User: The target is a histidine kinase from the DPANN group, possibly just one domain of it.

Target sequence: MADAYKVGDIMVRDVLTVEPHTKLLDCAKKMAEKKVGCLVIVIDDQVKGMLTEQDLARKVVAQEIDAASTPVSEIMSVSITTIEPERDIRDAIQLMGANEIKHLPVLVEGKLAGIITFKDIIKIEPALIELLSFKSAN

Starting minibinder: QEYFSEDQIELLQDIYYLAMRMLRKEYIEAVEEGDEEAEELLELARFINRAYENAKENPTPEGFKAFLEAALYFIDQ

Expert: All structures and effects on binding here are computed predictions, not measurements.

User: In binder helix 3, P61 rests against target I129 and S133. Does P61E gain or lose predicted affinity?

Expert: It loses predicted affinity, so the start remains the working design. The variant has no reliable placement on the target. A charged side chain probably suits the nonpolar I129 less well than proline's ring.

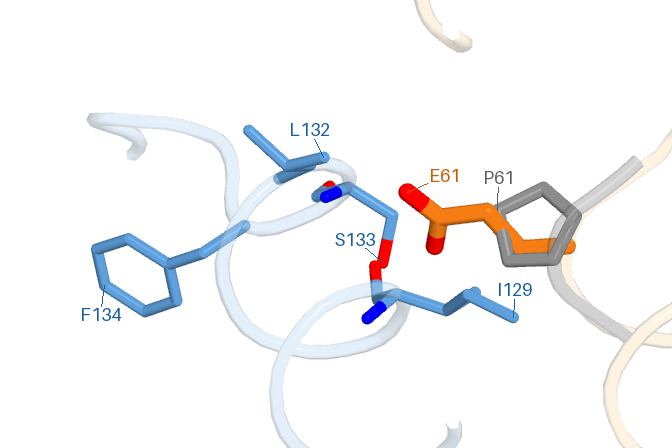
P61E overlaid on the earlier pose near target I129 and S133, with the old side chain gray, the new one orange and target residues blue. In every panel, a dashed line is a polar contact in that particular model; the discussion ignores those that don't recur across predictions.

User: Binder K65, also in helix 3, only grazes target E130. Claim: K65G is predicted to bind better. Agree?

Expert: Agree, far better, and it becomes the working design. G65 lies lightly against target A127, L128 and L131. Binder F4, I15 and P61 gain contacts with target A127, E125 and E130, respectively. Removing the side chain seems to let this stretch of the target settle differently against the binder.

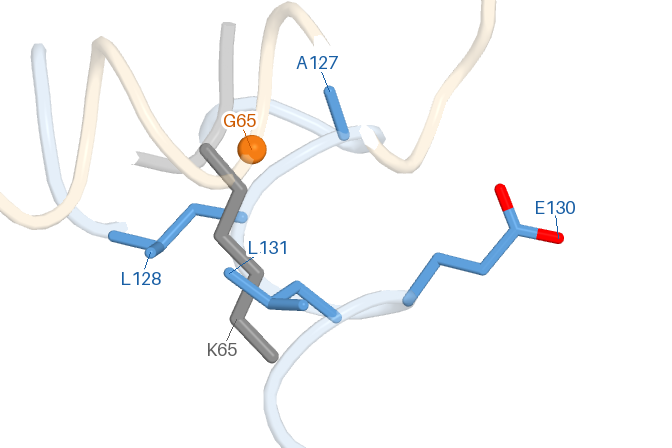
K65G beside target A127, L128, E130 and L131.

User: Binder E10 and D76 form salt bridges with target R90 and K119, and binder R21 hydrogen-bonds to the target's G97 backbone. Is E10Q+R21F+D76Y expected to increase affinity?

Expert: No, a large decrease is expected, with no dependable pose. Removing three charged partners together may cost too much, though their shares are unknown.

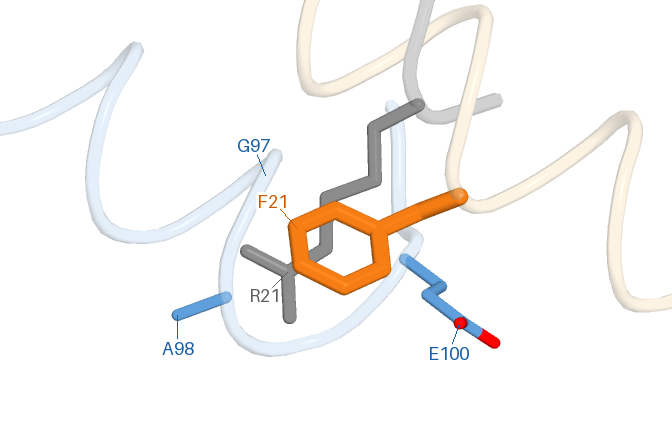
R21F near target G97 and E100.

User: Binder S5, in a loop, brushes target D3. In helix 1, E10 pairs with target R90, and I15 contacts target F118, I121, I122 and E125. What's the likely effect of S5N+E10D+I15V?

Expert: Likely a large loss in binding, and the placement is uncertain. Both helix edits shorten a side chain, possibly weakening the salt bridge and loosening the hydrophobic packing.

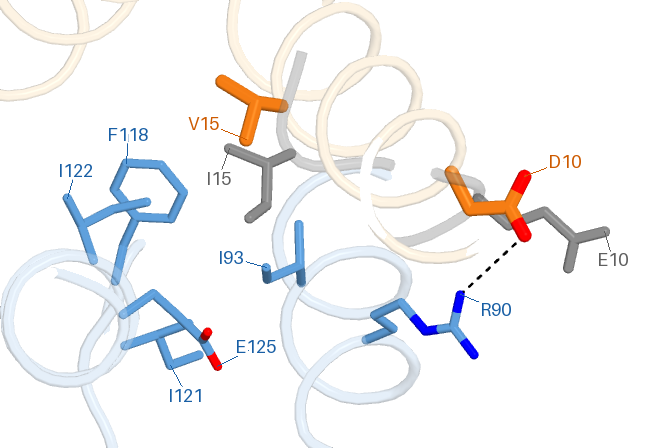
I15V and E10D with target R90, F118, I121 and I122.

User: Binder Q8 and L12 skim target D3 and E125, R21 bonds to target G97, and L68 lies against target I122, E125, A127 and L128. Categorise Q8K+L12N+R21Y+L68R: enhancing, reducing or neutral for predicted affinity.

Expert: Strongly reducing, with no trustworthy pose predicted. Arginine at 68 would put a charge into a mostly nonpolar patch, making it one suspect among the four.

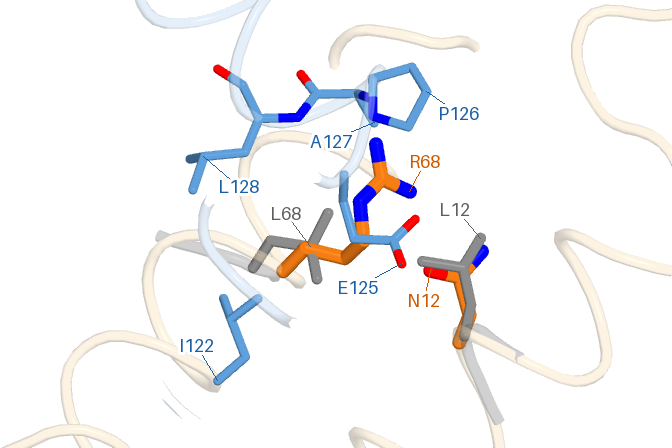
L68R and L12N overlaid on the earlier pose near target I122, E125 and L128.

User: Binder E29 and A66 are just within reach of target R58 and L131, and I75 sits on target F118 and K119. Is E29N+A66I+I75L an upgrade or a downgrade?

Expert: A predicted upgrade, and all three edits are kept. Each position has the same partners as before, so the contacts don't explain the gain.

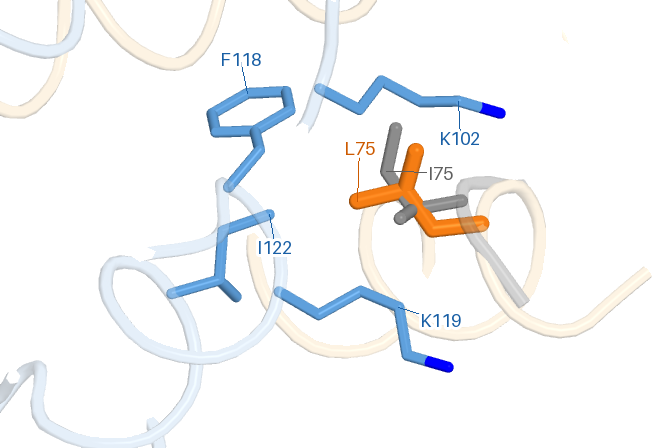
I75L beside target F118 and K119.

User: In binder helix 1, L18 nestles against target I93, M96 and F118. Does L18A gain or lose predicted affinity?

Expert: It loses a great deal in the prediction. A18 reaches only target F118, the binder shifts, and its L11 and D14 lose packing against target R90 and I93. In this design, leucine's bulk appears to steady the helix.

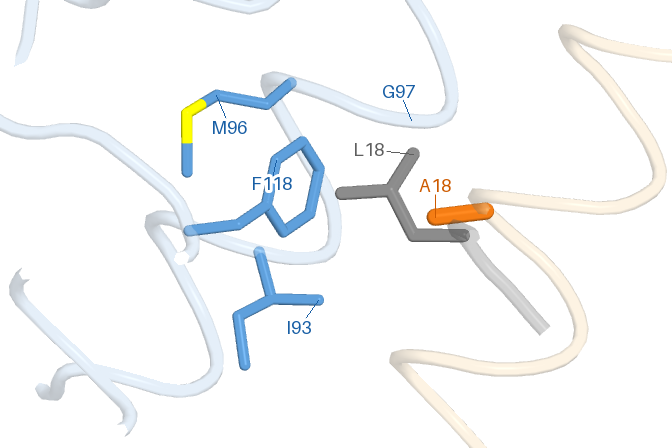
L18A facing target I93, M96 and F118.

User: Binder E26, further along helix 1, hydrogen-bonds to target Q54 and pairs with target R58. Claim: E26D is predicted to bind better. Agree?

Expert: Disagree, it comes out about equal, and the working design stands. The shorter acid makes no lasting contact here, suggesting those polar links add little.

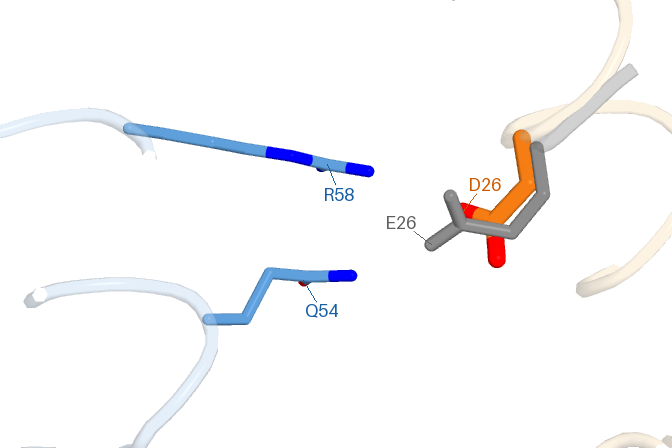
E26D near target Q54 and R58.

User: Binder G65 lightly touches target A127, L128 and L131. Is G65L expected to increase affinity?

Expert: No, a large decrease is expected. L65 contacts target I129, but the contacts that binder F4, I15 and P61 gained with glycine disappear. Like the original lysine, leucine probably takes up room the target needs.

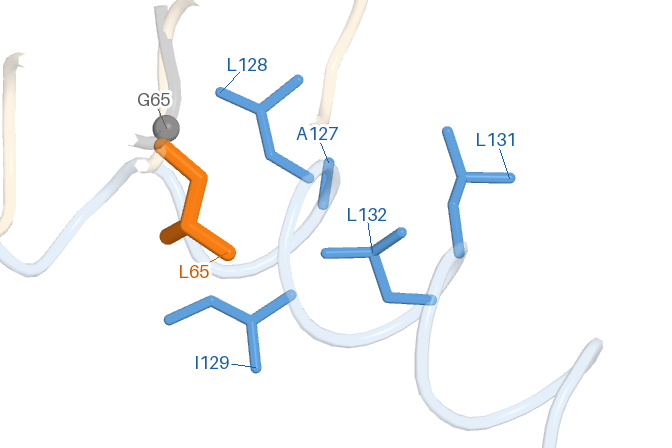
G65L among target A127, L128, I129 and L131.

User: Binder L11 contacts target I89, R90 and E125, and L18 contacts target I93, M96 and F118. Binder F64 and G65 both graze target A127. What's the likely effect of L11I+L18E+F64Y+G65A?

Expert: Likely a large loss, without a convincing pose. Burying glutamate at 18 could be costly, as could crowding position 65, but neither is isolated here.

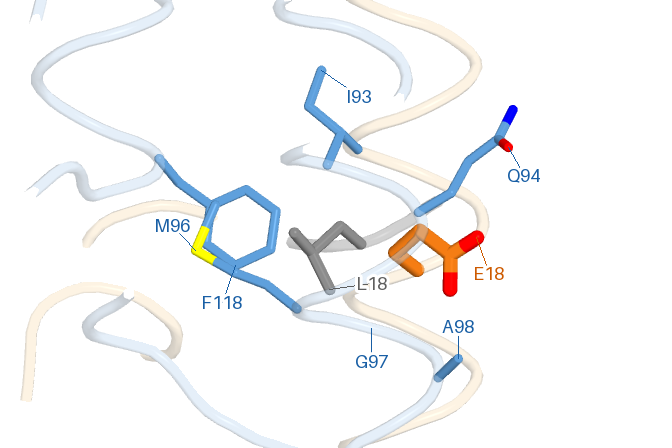
L18E facing target I93, M96 and F118.

User: Binder M22 lies on target K102 and F118, E26 engages target Q54 and R58, and E69 touches target L131 while pairing with K135. How would you categorise M22I+E26D+E69L?

Expert: Strongly affinity-reducing, as modelled. The binder moves, with I22 against target E100, I101 and K102, and D26 paired with target R58. L69 only brushes target L132, so the lost salt bridge may contribute.

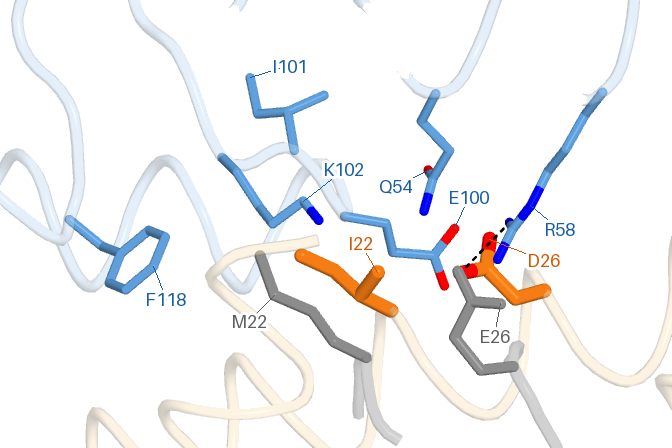
M22I and E26D with target R58, E100, I101 and K102.

User: Binder L12 skims target E125, D14 pairs with target R90 and touches I93, and E26 meets target Q54 and R58. Is L12Y+D14T+E26D an upgrade or a downgrade?

Expert: A steep predicted downgrade, with no settled placement. E26D is neutral alone, so suspicion falls on the lost charge at 14 or the bulky ring at 12.

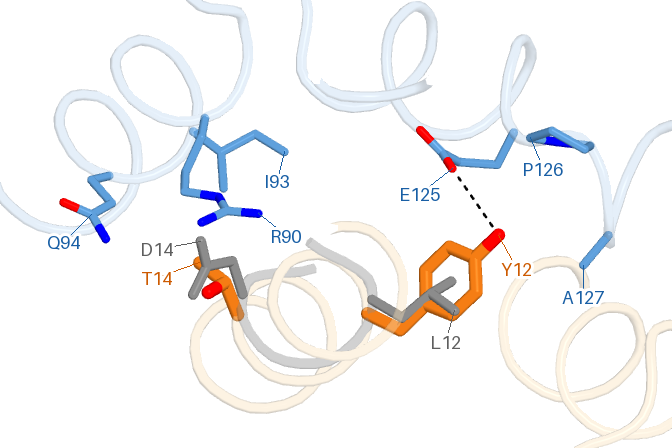
D14T and L12Y near target R90, I93 and E125.

User: Binder M22 contacts target K102 and F118, and E69 contacts target L131 and K135. E37, in binder helix 2, has no stable partner. Does M22I+E37K+E69L gain or lose predicted affinity?

Expert: It loses heavily, and the modelled pose shifts. I22 meets target E100 and K102. L69 touches target L132 and K135 but cannot form a salt bridge, while K37 approaches target R58, which probably repels it.

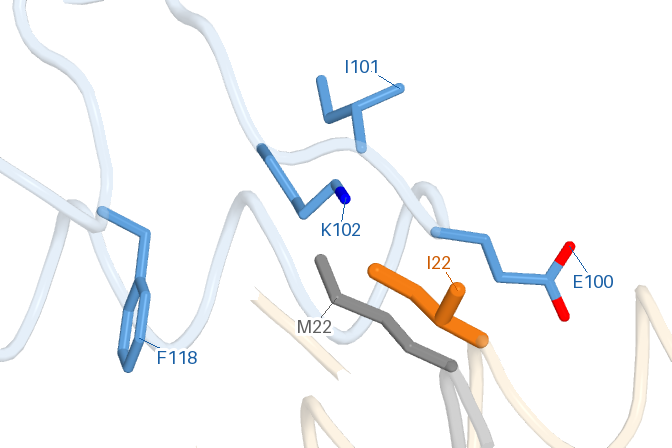
M22I beside target E100, K102 and F118.

User: Binder M22 rests on target K102 and F118, E33 makes no regular contact, and A71 only just reaches target I122. Claim: M22I+E33D+A71I is predicted to bind better. Agree?

Expert: Agree, and this becomes the working design. I22 contacts target E100, I101 and K102, and D33 stays free. I71 packs against target F118 and I122, plausibly filling a hydrophobic gap, though no edit can take sole credit. M22I's success in this company casts suspicion on E69L in its two earlier combinations.

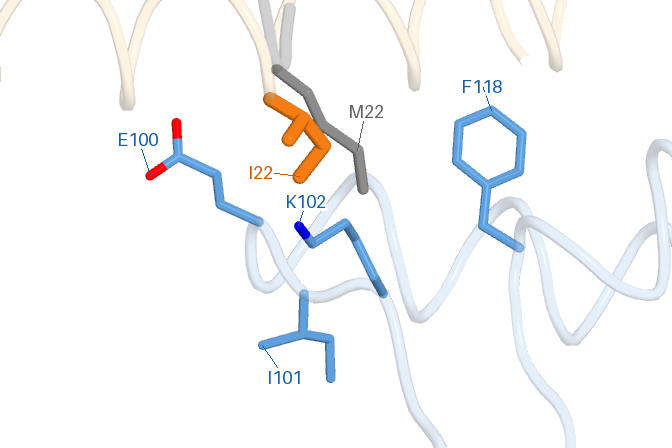
M22I against target E100, I101 and K102.

User: Binder D7 brushes target M1, E10 pairs with target R90, and P61 lies against target E130. Is D7A+E10S+P61E expected to increase affinity?

Expert: No, a large decrease is expected. A7 gains a backbone hydrogen bond with target R90, but S10 hardly reaches that arginine and E61 has no stable partner. The binder shifts, and its E69 parts from target K135. Losing both salt bridges probably hurts.

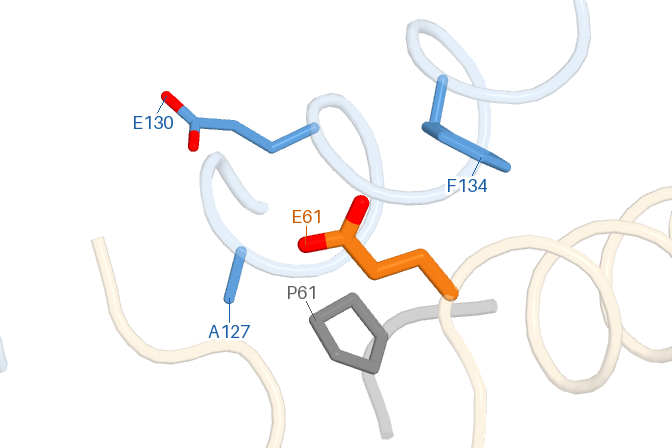
P61E near target A127, E130 and F134.

User: Binder I22 touches target E100, I101 and K102. In helix 3, L72 touches target K119 and K123, and L75 touches target F118 and K119. What's the likely effect of I22Y+L72I+L75Y?

Expert: Likely a large loss, with no credible pose. Two tyrosines may be too bulky for sites that accommodate smaller aliphatic side chains.

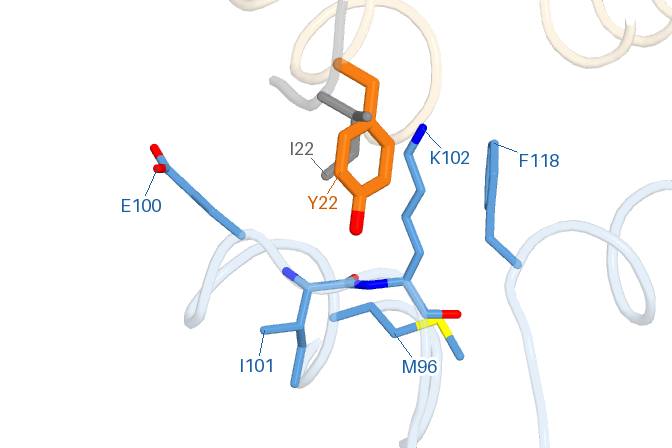
I22Y near target E100, K102 and F118.

User: Binder L11 contacts target D3 and R90, E69 contacts target L131 and K135, and L72 contacts target K119 and K123. Which category fits L11K+E69D+L72K?

Expert: Strongly affinity-reducing in the prediction, although K11 gains a salt bridge with target E125. D69 loses its partners, perhaps being too short. K72 moves onto target I122, possibly repelled by the two target lysines.

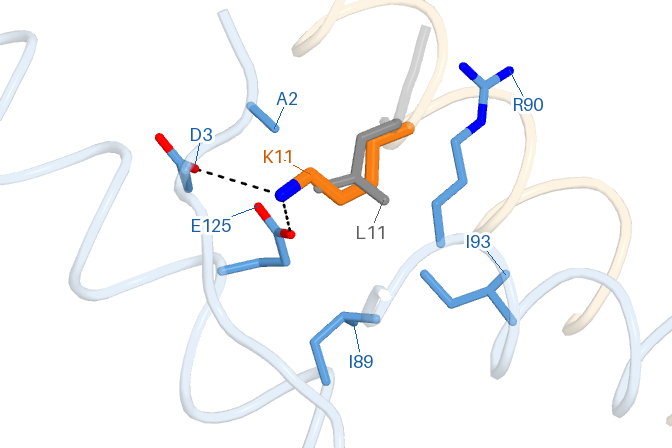
L11K among target R90, I93 and E125.

User: Binder E2, in a loop, has no lasting contact. L18 sits on target I93, M96 and F118, R21 engages target G97 and E100, and E26 engages target Q54 and K102. Is E2R+L18A+R21A+E26D an upgrade or a downgrade?

Expert: A predicted upgrade, and it becomes the working design. R2 stays free, A18 touches only target F118, A21 grazes target G97 and E100, and D26 keeps both partners. Binder D14 gains contact with target Q94. L18A alone is strongly unfavorable in the earlier design, so context evidently matters. Trimming 18 and 21 together might let helix 1 sit closer, but the contacts don't establish that.

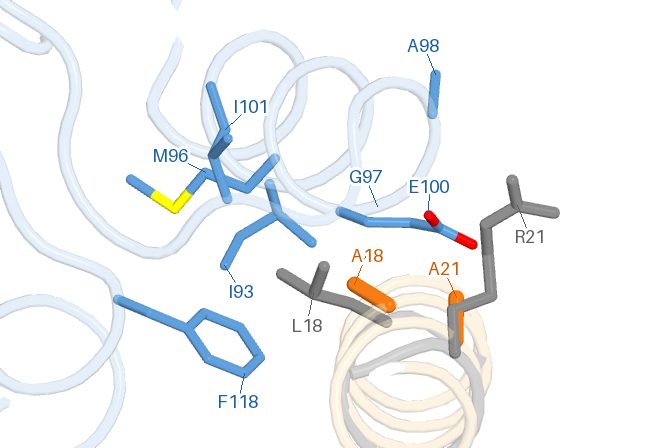
L18A and R21A facing target I93, G97, E100 and F118.

User: Which design is best overall, and what does this target want?

Expert: That last design is best, predicted to bind far better than the start, with a confidently modelled interface.

Final sequence: QRYFSEDQIELLQDIYYAAMAILRKDYINAVEDGDEEAEELLELARFINRAYENAKENPTPEGFGIFLEAILYFLDQ

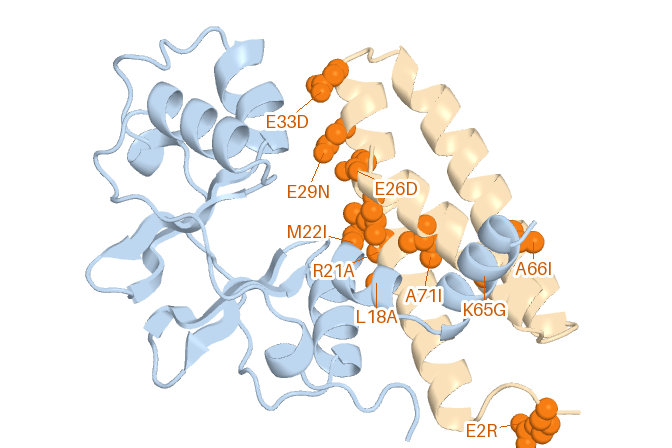
The final complex, with the target pale blue, the binder pale orange and side chains that differ from the start as orange spheres.

The predictions favor nonpolar side chains from binder helices 1 and 3 over the target's F118 and I122 region, supplied by I15, A18, A19, I22, I71, L72 and L75, with L68 against target L128. Around them, binder acids meet target bases: E10 and D14 with R90, D26 with K102, E69 with K135 and D76 with K119, though the acid length at 26 seems to matter little.

The clearest single preference is glycine at binder position 65, where both lysine and leucine fare far worse. Proline is also preferred to glutamate at 61, and alanine at 18 is favored only alongside other edits. On the weaker evidence of combined edits, the predictions argue against charges at binder 11, 18, 68 and 72, tyrosines at 22 and 75, removing the acids at 10, 14 and 76, and replacing E69, even with aspartate.